This thread is about D-arabinose 5-phosphate isomerase from Methanomassiliicoccales (the sequence may be one domain of it) and an antibody Fv designed against it, with residues numbered sequentially along each chain.

Target: MVDIEKSFQETLVGDVYEILVQEPVVIRQGTKIRDAIEEMLRNPTSHVVYVVDDDMKLVGAVTTAAVLEMIGYKVGVMGASTLSFLRFMRDTLKDDIDSAMRKVSSVKRETRITDALNIMIKNRWDSLPVVDDEGRLVGELVSLELFHKGKDLFE

Starting design, heavy then light chain: VH: EVQLVQSGAEVKKPGESLKISCKGSGYIFTRYAIGWVRQMPGKGLEWMGIINTLFLVARYSPSFQGQVTISADKSISTAYLQWSSLKASDTAMYYCARHNLFRDALDFWGQGTLVTVSS VL: DIVMTQSPDSLAVSLGERATINCKSSQSLLSNEGILILLAWYQQKPGQPPKLLIYWNSRRFSGVPDRFSGSGSGTDFTLTISSLQAEDVAVYYCQQTRFTPRTFGQGTKVEIK

Structure prediction before any mutation:
Amino acid sequence: MVDIEKSFQETLVGDVYEILVQEPVVIRQGTKIRDAIEEMLRNPTSHVVYVVDDDMKLVGAVTTAAVLEMIGYKVGVMGASTLSFLRFMRDTLKDDIDSAMRKVSSVKRETRITDALNIMIKNRWDSLPVVDDEGRLVGELVSLELFHKGKDLFE
Amino acid sequence: EVQLVQSGAEVKKPGESLKISCKGSGYIFTRYAIGWVRQMPGKGLEWMGIINTLFLVARYSPSFQGQVTISADKSISTAYLQWSSLKASDTAMYYCARHNLFRDALDFWGQGTLVTVSS
Amino acid sequence: DIVMTQSPDSLAVSLGERATINCKSSQSLLSNEGILILLAWYQQKPGQPPKLLIYWNSRRFSGVPDRFSGSGSGTDFTLTISSLQAEDVAVYYCQQTRFTPRTFGQGTKVEIK
């Protein structure tokens, strides 16, 4: 619950857990791209899948847009043969997610919401992974709810 | 309503195997880890270990490493604590508890399973 | 392993009076940024499983009465029951949650005087 008496600039990610932090969509490092796509399909409202190691430490992220661009670009380039396209898709889907993932910024439970918002705006991200001191992924802060709740707090 | 329901009390002899269960309901099982806590008769709480229910990776307190096996079956939202060969010193109450990764706390607890090992 | 030491082992307090339970850790439980304290408090009534009271040293879990509060810093922590009620008779445990294994204190029994 957000403390109504606490100013927006003093509010931490931890203070908005009940409202603005959701469970991240995660896959294990070394997972195949196909399995990442399956996880995205099981979670159609999420635009990011986070890659973690066996200890839940954040390694990187894969966006649905990046995967679709990868597939769409290759379709356009290959345009000559349906069989060649299907073979290429099959081989690409067998690659490790490490080839498609990127490093991402994270925030902590004690990060100020204003700092988190600035990171989202600067990078044009809808959400941010929340990690602990050991880098373990413990949540996902979501941008649309942040703007909505910020409006409610100041109106 | 979040609930953790544990299997019933057990009376065993030394050397026997045992697997006790903890079924979670009222929440998405794979979103929270399950911890196991021992309480020997008249004693305090001892953290035994934890299992990541998404990837099924267990971590143990050094005192319990190699002494027990922590596992889970996410298809039925159930975690397990298992001994291959019980000792009289394993006589205790065993609790499972849901670990909230964000809050770093055991927020909901099972009712406990009393294990009695007598020769 | 982080040793958690509670004092006193047992405490008798009159109804409506303040109960104070201390917990000391062998290492700092302060987060790297110096803001969160990774400590939890649990209440275990006779014949019942433990229940979470406090997380991050000072935050009350849902449904926990306002008379329960946590304070302290670094390595020295306090659970306070501002006005003891009959239903507060229990054993109270602190737990550090910064390091693995996430060790508990030995417990403090609170009774009515």
């Amino acid at each position: 619950m957000v403390d109504i008496e606490k100013s927006f600039q003093e509010t931490l990610v931890g203070d908005v857990y009940e409202i603005l932090v959701q469970e991240p969509v995660v896959i294990r490092q070394g997972t195949k791209i196909r399995d990442a796509i399956e996880e995205m399909l099981r979670n159609p409202t999420s635009h990011v899948v986070y890659v973690v190691d066996d200890d839940m430490k954040l390694v990187g992220a894969v966006t649905t847009a990046a995967v679709l661009e990868m597939i769409g670009y290759k379709v356009g380039v290959m345009g000559a043969s349906t069989l060649s396209f299907l073979r290429f898709m099959r081989d690409t889907l067998k690659d490790d997610i490490d080839s498609a993932m990127r490093k991402v910024s994270s925030v902590k439970r004690e990060t100020r919401i204003t700092d988190a918002l600035n990171i989202m705006i600067k990078n044009r991200w809808d959400s941010l992974p929340v990690v602990d001191d050991e880098g373990r992924l413990v949540g996902e802060l979501v941008s649309l709810e942040l703007f909505h709740k910020g409006k409610d707090l100041f109106e | 309503e979040v609930q953790l329901v544990q299997s019933g009390a057990e009376v065993k002899k030394p050397g026997e195997s045992l697997k006790i269960s903890c079924k979670g309901s009222g929440y998405i099982f794979t979103r929270y880890a399950i911890g196991w806590v021992r309480q020997m008769p008249g004693k305090g709480l001892e953290w035994m270990g934890i299992i990541n229910t998404l990837f099924l990776v267990a971590r143990y307190s050094p005192s319990f490493q190699g002494q027990v096996t922590i596992s889970a079956d996410k298809s039925i939202s159930t975690a397990y604590l298992q001994w291959s060969s019980l000792k009289a010193s394993d006589t205790a109450m065993y609790y499972c508890a849901r670990h909230n990764l964000f809050r770093d706390a055991l927020d909901f607890w099972g009712q406990g399973t009393l294990v009695t090992v007598s020769s | 392993d982080i040793v958690m030491t509670q004092s006193p082992d047992s405490l008798a307090v009159s109804l409506g009076e303040r109960a104070t339970i201390n917990c000391k850790s062998s290492q700092s439980l302060l987060s790297n940024e110096g803001i969160l304290i990774l400590l939890a408090w649990y209440q275990q009534k006779p014949g019942q499983p433990p229940k979470l009271l406090i997380y991050w040293n000072s935050r009350r879990f849902s449904g926990v009465p306002d008379r329960f509060s946590g304070s302290g810093s670094g390595t020295d922590f306090t659970l306070t029951i501002s006005s003891l009620q009959a239903e507060d008779v229990a054993v109270y445990y602190c737990q550090q949650t910064r390091f693995t294994p996430r060790t508990f204190g030995q417990g403090t029994k609170v009774e009515i005087k």

Every structure here is a computed model, and every effect on binding comes from a calculated interface score rather than an experiment.

### Trial 1: heavy 32 and 100

This trial makes two mutations in the heavy chain: tyrosine 32 to tryptophan in CDR-H1, and asparagine 100 to serine in CDR-H3. Tyr32 only grazes target Tyr17 and Glu23, while Asn100 hydrogen-bonds to target Tyr17.

Computed binding is essentially unchanged, so the starting design remains the running best. Trp32 grazes the same two target residues, and Ser100 has no lasting contact. Heavy Phe102 loses its packing on target Val13 and Val130, while heavy Arg31 gains a hydrogen bond to target Asn43. Small losses and gains may simply cancel here.

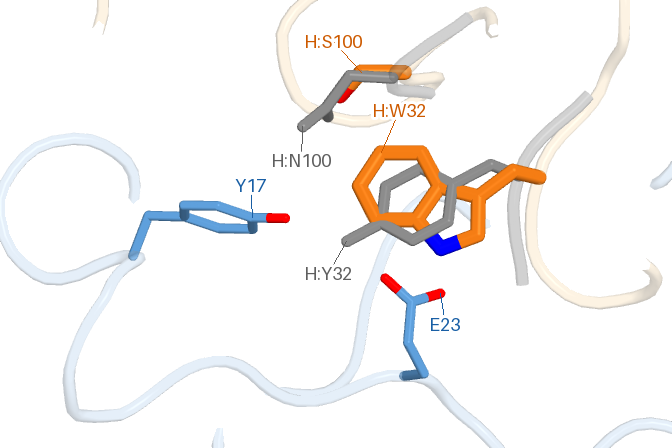
Heavy tyrosine 32 to tryptophan and asparagine 100 to serine, near target Tyr17 and Glu23; old side chains are gray, new ones orange and target residues blue. The close-ups each come from a single predicted structure, whose polar contacts are dashed; only those that persist from model to model count as bonds in the text.

### Trial 2: heavy 31 and light 38

Next come heavy arginine 31 to tryptophan, in CDR-H1, and light leucine 38 to threonine, in CDR-L1. Arg31 lies against target Glu23. Leu38 has only a marginal contact with target Arg109.

The pair is computed to be neutral, and the running best does not change. Trp31 still rests on Glu23, and Thr38 is as marginal as the leucine was. Elsewhere, light Arg98 picks up a salt bridge with target Asp133, while heavy Phe102 gives up Val13. Tryptophan's broad surface probably makes up for the lost positive charge beside Glu23.

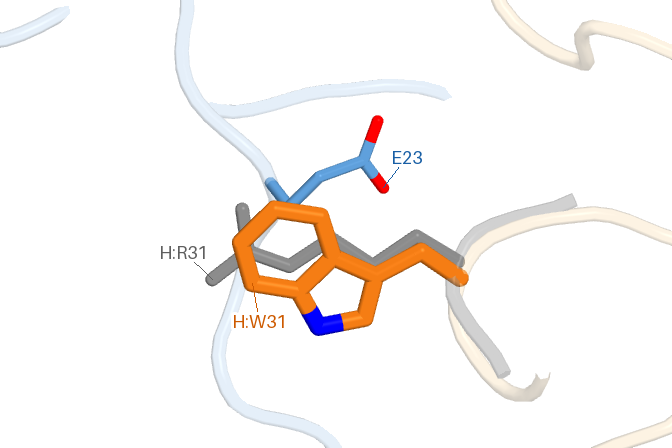
Heavy arginine 31 to tryptophan, beside target Glu23.

### Trial 3: heavy 31 and light 32

Heavy position 31 changes again, this time arginine 31 to leucine, together with light asparagine 32 to valine in CDR-L1. Arg31 covers target Glu23. Asn32 packs against target Asp133 and also hydrogen-bonds to it through its own backbone.

This double mutant is expected to be a much weaker binder, so the running best stands. The model gives no reliable placement for the pair, so there are no new contacts to read. Losing the charge at heavy 31 is not an obvious explanation, since tryptophan is tolerated there in trial 2. The two mutations are not separated, and the cause stays open.

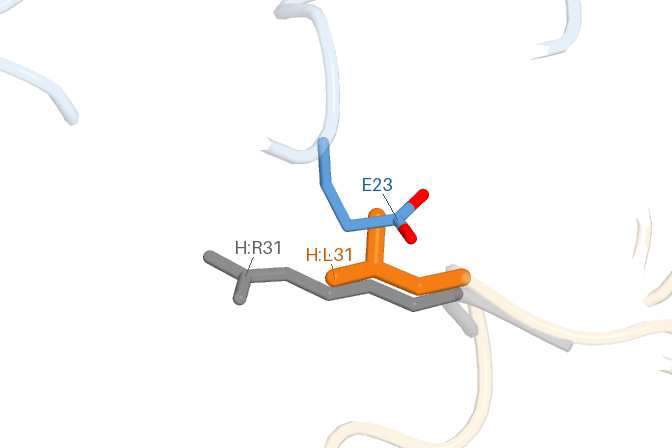
Heavy arginine 31 to leucine, laid onto the earlier design's pose, beside target Glu23.

### Trial 4: light 56

A single mutation this time: light tryptophan 56 to tyrosine, in CDR-L2. The tryptophan packs on target Gly14 and Arg109.

The tyrosine version is a poorer predicted binder and is not carried forward. Tyr56 keeps both of those contacts, and a mild repulsion between heavy Asp104 and target Asp132 even disappears, so the contact list does not account for the drop. A plausible reason is size: tyrosine is the smaller aromatic and likely covers less of the same surface.

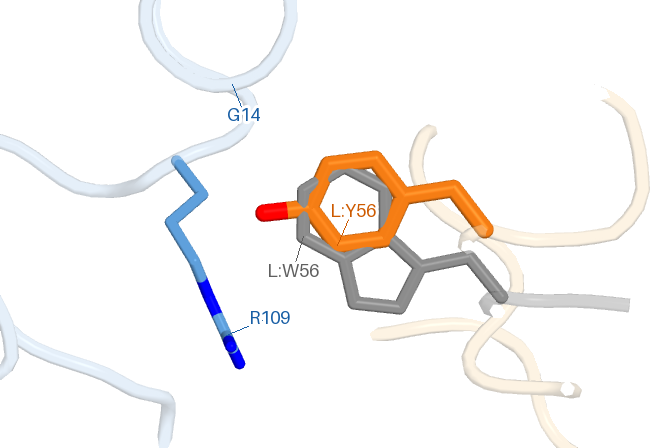
Light tryptophan 56 to tyrosine, against target Gly14 and Arg109.

### Trial 5: light 36 and 98

Two light-chain mutations are made together: leucine 36 to isoleucine in CDR-L1, and arginine 98 to glutamine in CDR-L3. Leu36 packs on target Arg109 and Glu110. Arg98 has no steady partner on the target.

Computed binding goes down, and the running best is kept. Ile36 touches the same two residues as leucine, and Gln98 merely brushes target Asp133. Heavy Leu101 gains a backbone hydrogen bond to Arg109, while heavy Phe102 loses Val13. These contacts do not clearly explain the result, and nothing here tells the two mutations apart.

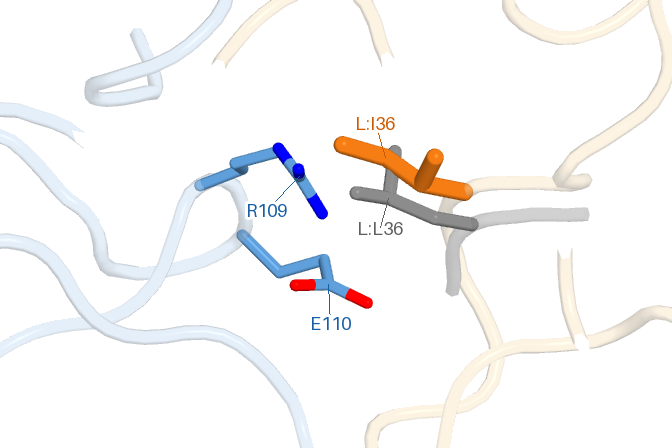
Light leucine 36 to isoleucine, near target Arg109 and Glu110.

### Trial 6: light 35

Light isoleucine 35, in CDR-L1, becomes arginine. The isoleucine packs on target Glu110 and nothing else.

The mutation is computed to be favorable, and this design becomes the running best. Arg35 packs on target Leu12, Glu110 and Arg112. Its backbone hydrogen-bonds to Glu110, and its side chain hydrogen-bonds to that residue's backbone. Neighboring Glu33 and Gly34 also gain backbone hydrogen bonds to Glu110, although Glu33 loses its salt bridge with target Lys108. The likely benefit is a long, positively charged side chain beside an acidic residue, which seems to outweigh the nearby like charge of Arg112.

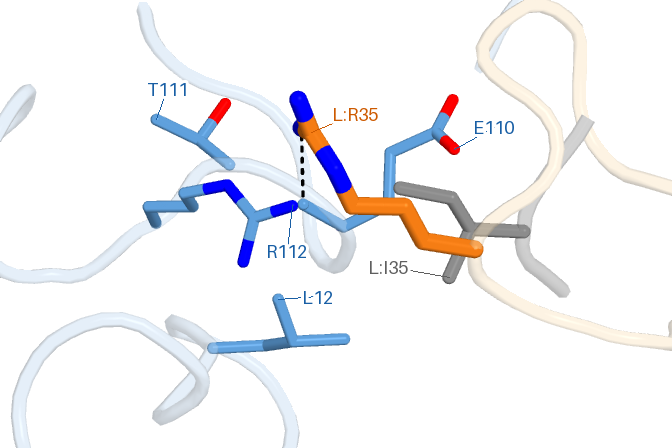
Light isoleucine 35 to arginine, with target Leu12, Glu110, Thr111 and Arg112.

### Trial 7: heavy 102

The mutation is heavy phenylalanine 102 to tyrosine, in CDR-H3. Phe102 sits in a largely greasy pocket, packing on target Val13, Gly14, Tyr17, Val21, Arg109, Val130 and Val138, with a backbone hydrogen bond to Arg109.

Tyrosine is expected to hurt, and the running best is unchanged. Tyr102 keeps most of the packing and adds side-chain hydrogen bonds to the backbones of Val13 and Gly14, but it no longer packs on Val13. The added hydroxyl probably costs more to bury among these hydrophobic residues than its new hydrogen bonds return.

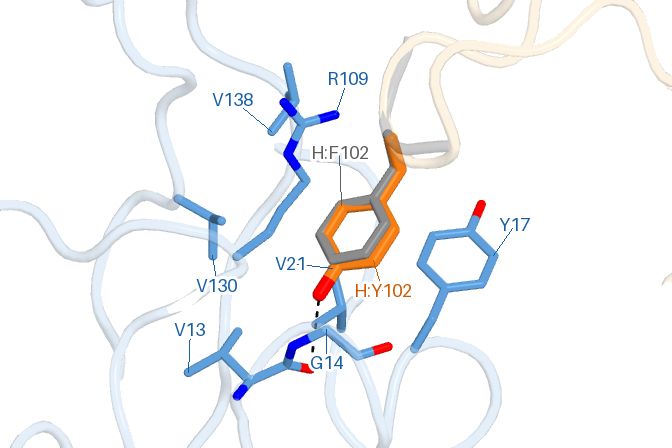
Heavy phenylalanine 102 to tyrosine, with target Val13, Gly14, Tyr17, Val21, Arg109, Val130 and Val138.

### Trial 8: heavy 55 and light 35

Heavy phenylalanine 55 to leucine, in CDR-H2, is paired with light arginine 35 to lysine. Phe55 packs on target Arg28, Val52 and Met56. Arg35 has the Leu12, Glu110 and Arg112 contacts described in trial 6.

Together they make a far poorer predicted binder, so neither is kept. Leu55 holds only Met56 by packing, plus a backbone hydrogen bond to Arg28. Lys35 still packs on Leu12 and Glu110, but its hydrogen bonds to Glu110 are gone. Lost aromatic surface at heavy 55 may contribute, though the trial cannot divide the blame.

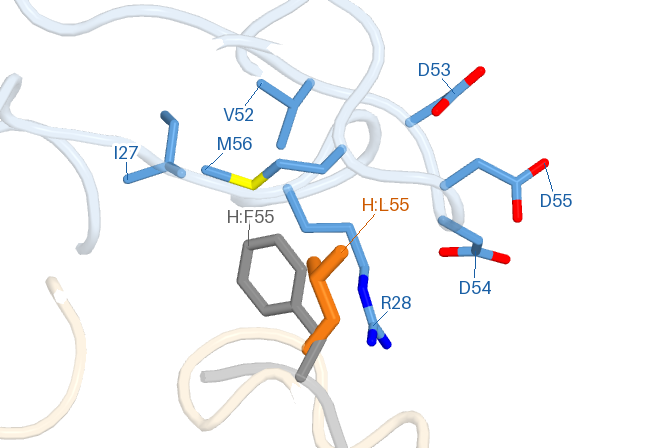
Heavy phenylalanine 55 to leucine, with target Ile27, Arg28, Val52, Asp53, Asp54, Asp55 and Met56.

### Trial 9: heavy 100 and 103

Two CDR-H3 mutations go in together: heavy asparagine 100 to lysine and heavy arginine 103 to phenylalanine. In the running best, Asn100 only grazes target Tyr17, while Arg103 packs on Tyr17 and forms a salt bridge with target Glu18.

The pair is a better predicted binder and becomes the running best. Lys100 packs on Tyr17 and hydrogen-bonds to it. Phe103 also packs on Tyr17, giving up the salt bridge. Heavy Leu101 gains a backbone hydrogen bond to Arg109, and heavy Leu54 loses its packing on target Val26. Fuller coverage of the Tyr17 ring is a reasonable explanation, with the credit shared.

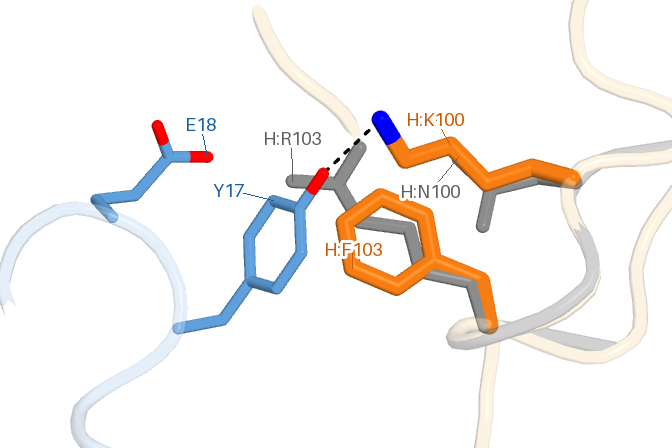
Heavy arginine 103 to phenylalanine and asparagine 100 to lysine, near target Tyr17 and Glu18.

### Trial 10: heavy 102

Heavy phenylalanine 102 to histidine is tried alone. The phenylalanine packs on target Gly14, Tyr17, Val21, Arg109, Val130 and Val138.

Computed binding drops sharply, and the running best stays put. His102 hydrogen-bonds to target Glu18 and to the backbone of Gly14, and keeps the backbone hydrogen bond to Arg109, but of all that packing only Tyr17 remains. Heavy Lys100 and Phe103 lose their Tyr17 contacts too. Histidine is smaller and more polar, so it likely fills this hydrophobic pocket poorly.

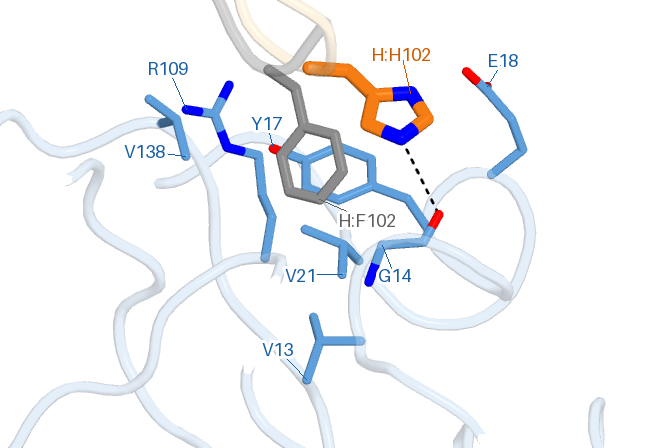
Heavy phenylalanine 102 to histidine, with target Val13, Gly14, Tyr17, Glu18, Val21, Arg109 and Val138.

### Trial 11: heavy 33 and 102

Here heavy alanine 33 to phenylalanine, in CDR-H1, joins heavy phenylalanine 102 to tryptophan. Ala33 has no steady target contact, and Phe102 fills the pocket described in trial 10.

The double mutant is expected to be a stronger binder and is the new running best. Phe33 packs on target Met56. Trp102 keeps every phenylalanine contact and adds Val13 and Gly139. Heavy Leu101 now reaches Met56, and heavy Asp104 gains a salt bridge with target Arg136, while heavy Lys100 leaves Tyr17. Extra aromatic surface probably helps, but the two mutations are not tested apart.

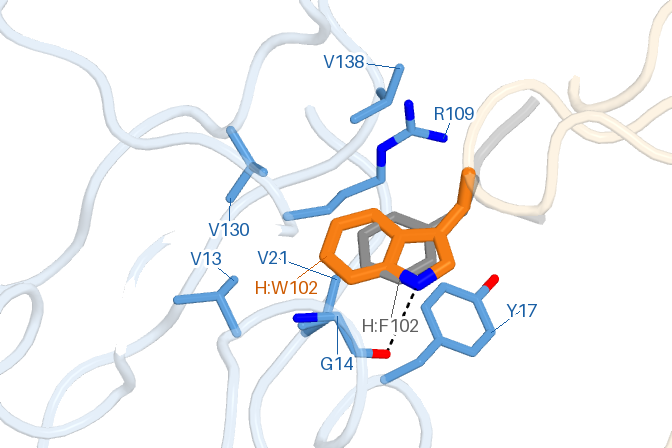
Heavy phenylalanine 102 to tryptophan, with target Val13, Gly14, Tyr17, Val21, Arg109, Val130 and Val138.

### Trial 12: heavy 103 and light 31

The mutations are heavy phenylalanine 103 to tryptophan and light serine 31 to valine, in CDR-L1. Phe103 packs on target Tyr17, and Ser31 hydrogen-bonds to target Glu110.

This pair is computed to be strongly unfavorable and is dropped. The modelled placement is too uncertain to yield contacts. Valine's side chain cannot form the hydrogen bond that serine makes, which may matter, but the effect of the larger ring at 103 is not isolated.

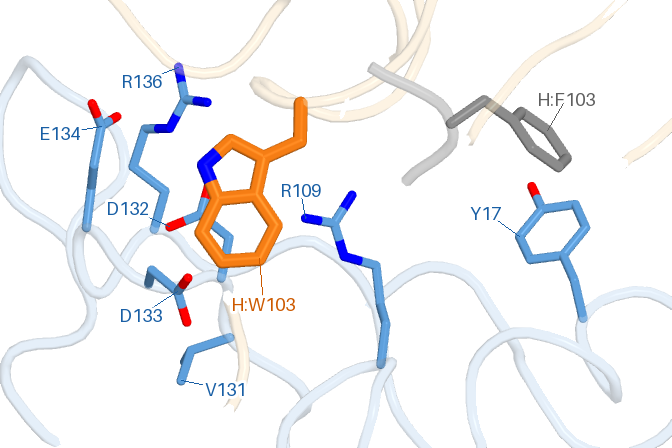
Heavy phenylalanine 103 to tryptophan, laid onto the earlier design's pose, with target Tyr17, Arg109, Val131, Asp132, Asp133, Glu134 and Arg136.

### Trial 13: heavy 103 and light 35

Heavy phenylalanine 103 to isoleucine is combined with light arginine 35 to threonine. Phe103 packs on target Tyr17; Arg35 packs on Leu12, Glu110 and Arg112 and hydrogen-bonds to Glu110.

Computed binding goes down by a large margin, leaving the running best as it was. Ile103 just skims Arg109, and Thr35 packs only on Glu110. Heavy Lys100 returns to Tyr17 but loses a salt bridge with target Glu23, and light Arg102 gains one with target Glu134. Short, uncharged threonine probably cannot replace arginine's reach, though the isoleucine may be just as much to blame.

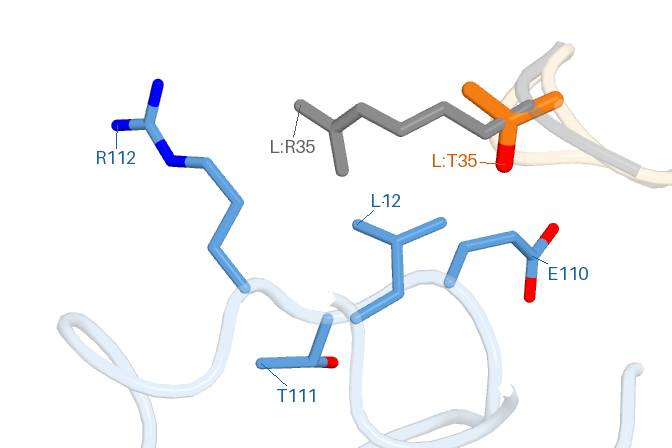
Light arginine 35 to threonine, with target Leu12, Glu110, Thr111 and Arg112.

### Trial 14: heavy 101 and 103

Both mutations put arginine into CDR-H3: heavy leucine 101 to arginine and heavy phenylalanine 103 to arginine. Leu101 packs on target Met56 and Val138 and hydrogen-bonds through its backbone to Arg109. Phe103 packs on Tyr17.

The result is a much weaker expected binder, and the running best holds. No trustworthy placement emerges, so new contacts cannot be described. A charged side chain is likely a poor substitute for leucine against Met56 and Val138, but the pair leaves this unproven.

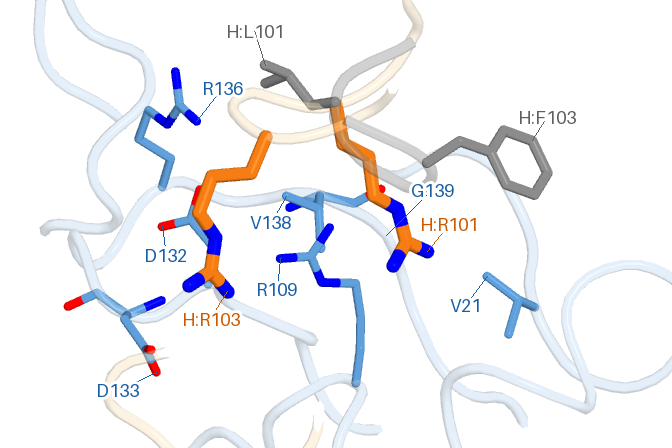
Heavy leucine 101 to arginine and phenylalanine 103 to arginine, laid onto the earlier design's pose, with target Val21, Arg109, Asp132, Asp133, Arg136, Val138 and Gly139.

### The overall best

The design from trial 11 finishes as the overall best and is a far better predicted binder than the start. It carries heavy Phe33, Lys100, Trp102 and Phe103, plus light Arg35.

Final design, heavy then light chain: VH: EVQLVQSGAEVKKPGESLKISCKGSGYIFTRYFIGWVRQMPGKGLEWMGIINTLFLVARYSPSFQGQVTISADKSISTAYLQWSSLKASDTAMYYCARHKLWFDALDFWGQGTLVTVSS VL: DIVMTQSPDSLAVSLGERATINCKSSQSLLSNEGRLILLAWYQQKPGQPPKLLIYWNSRRFSGVPDRFSGSGSGTDFTLTISSLQAEDVAVYYCQQTRFTPRTFGQGTKVEIK

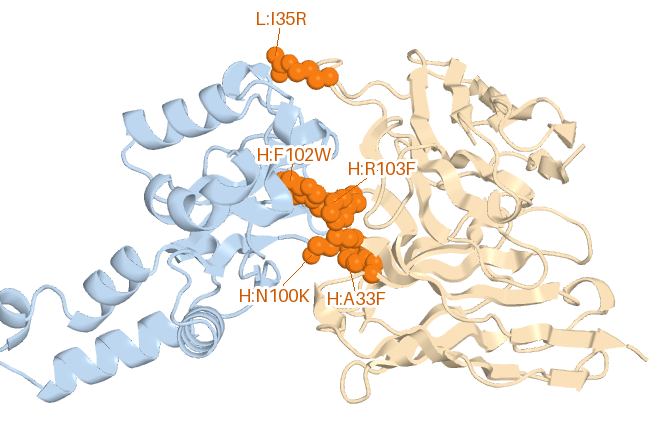
The whole final complex, with the target pale blue, the binder pale orange and the side chains that differ from the start shown as orange spheres.

### What this target wants from a binder

The predictions favor a large, hydrophobic aromatic at heavy 102, filling the pocket around target Gly14, Tyr17, Val21 and Val138. Phenylalanine works and tryptophan is in the best design, though it arrives with Phe33. Tyrosine and histidine, each tested alone, both do worse, so avoid adding polarity there without adding coverage.

At light 35, arginine beside Glu110 is the clearest single gain. Lysine and threonine both appear in losing pairs, so they are doubtful rather than excluded. Light 56 favors tryptophan over tyrosine.

Phenylalanine at heavy 103 comes in with Lys100 and is favored against Tyr17; tryptophan, isoleucine and arginine there all accompany large losses, but always with a second mutation. Keeping Phe55 and Leu101 in the heavy chain and Leu36 in the light chain looks prudent for the same reason, with the same doubt. Heavy 31 seems to accept arginine or tryptophan over Glu23, while leucine is suspect.

Finally, the best model pairs charges at the rim: heavy Arg59 with target Asp55, heavy Asp104 with target Arg109 and Arg136, and light Arg59 with target Asp15. None of these binder residues is mutated here, so keeping them is a sensible default, not a tested rule.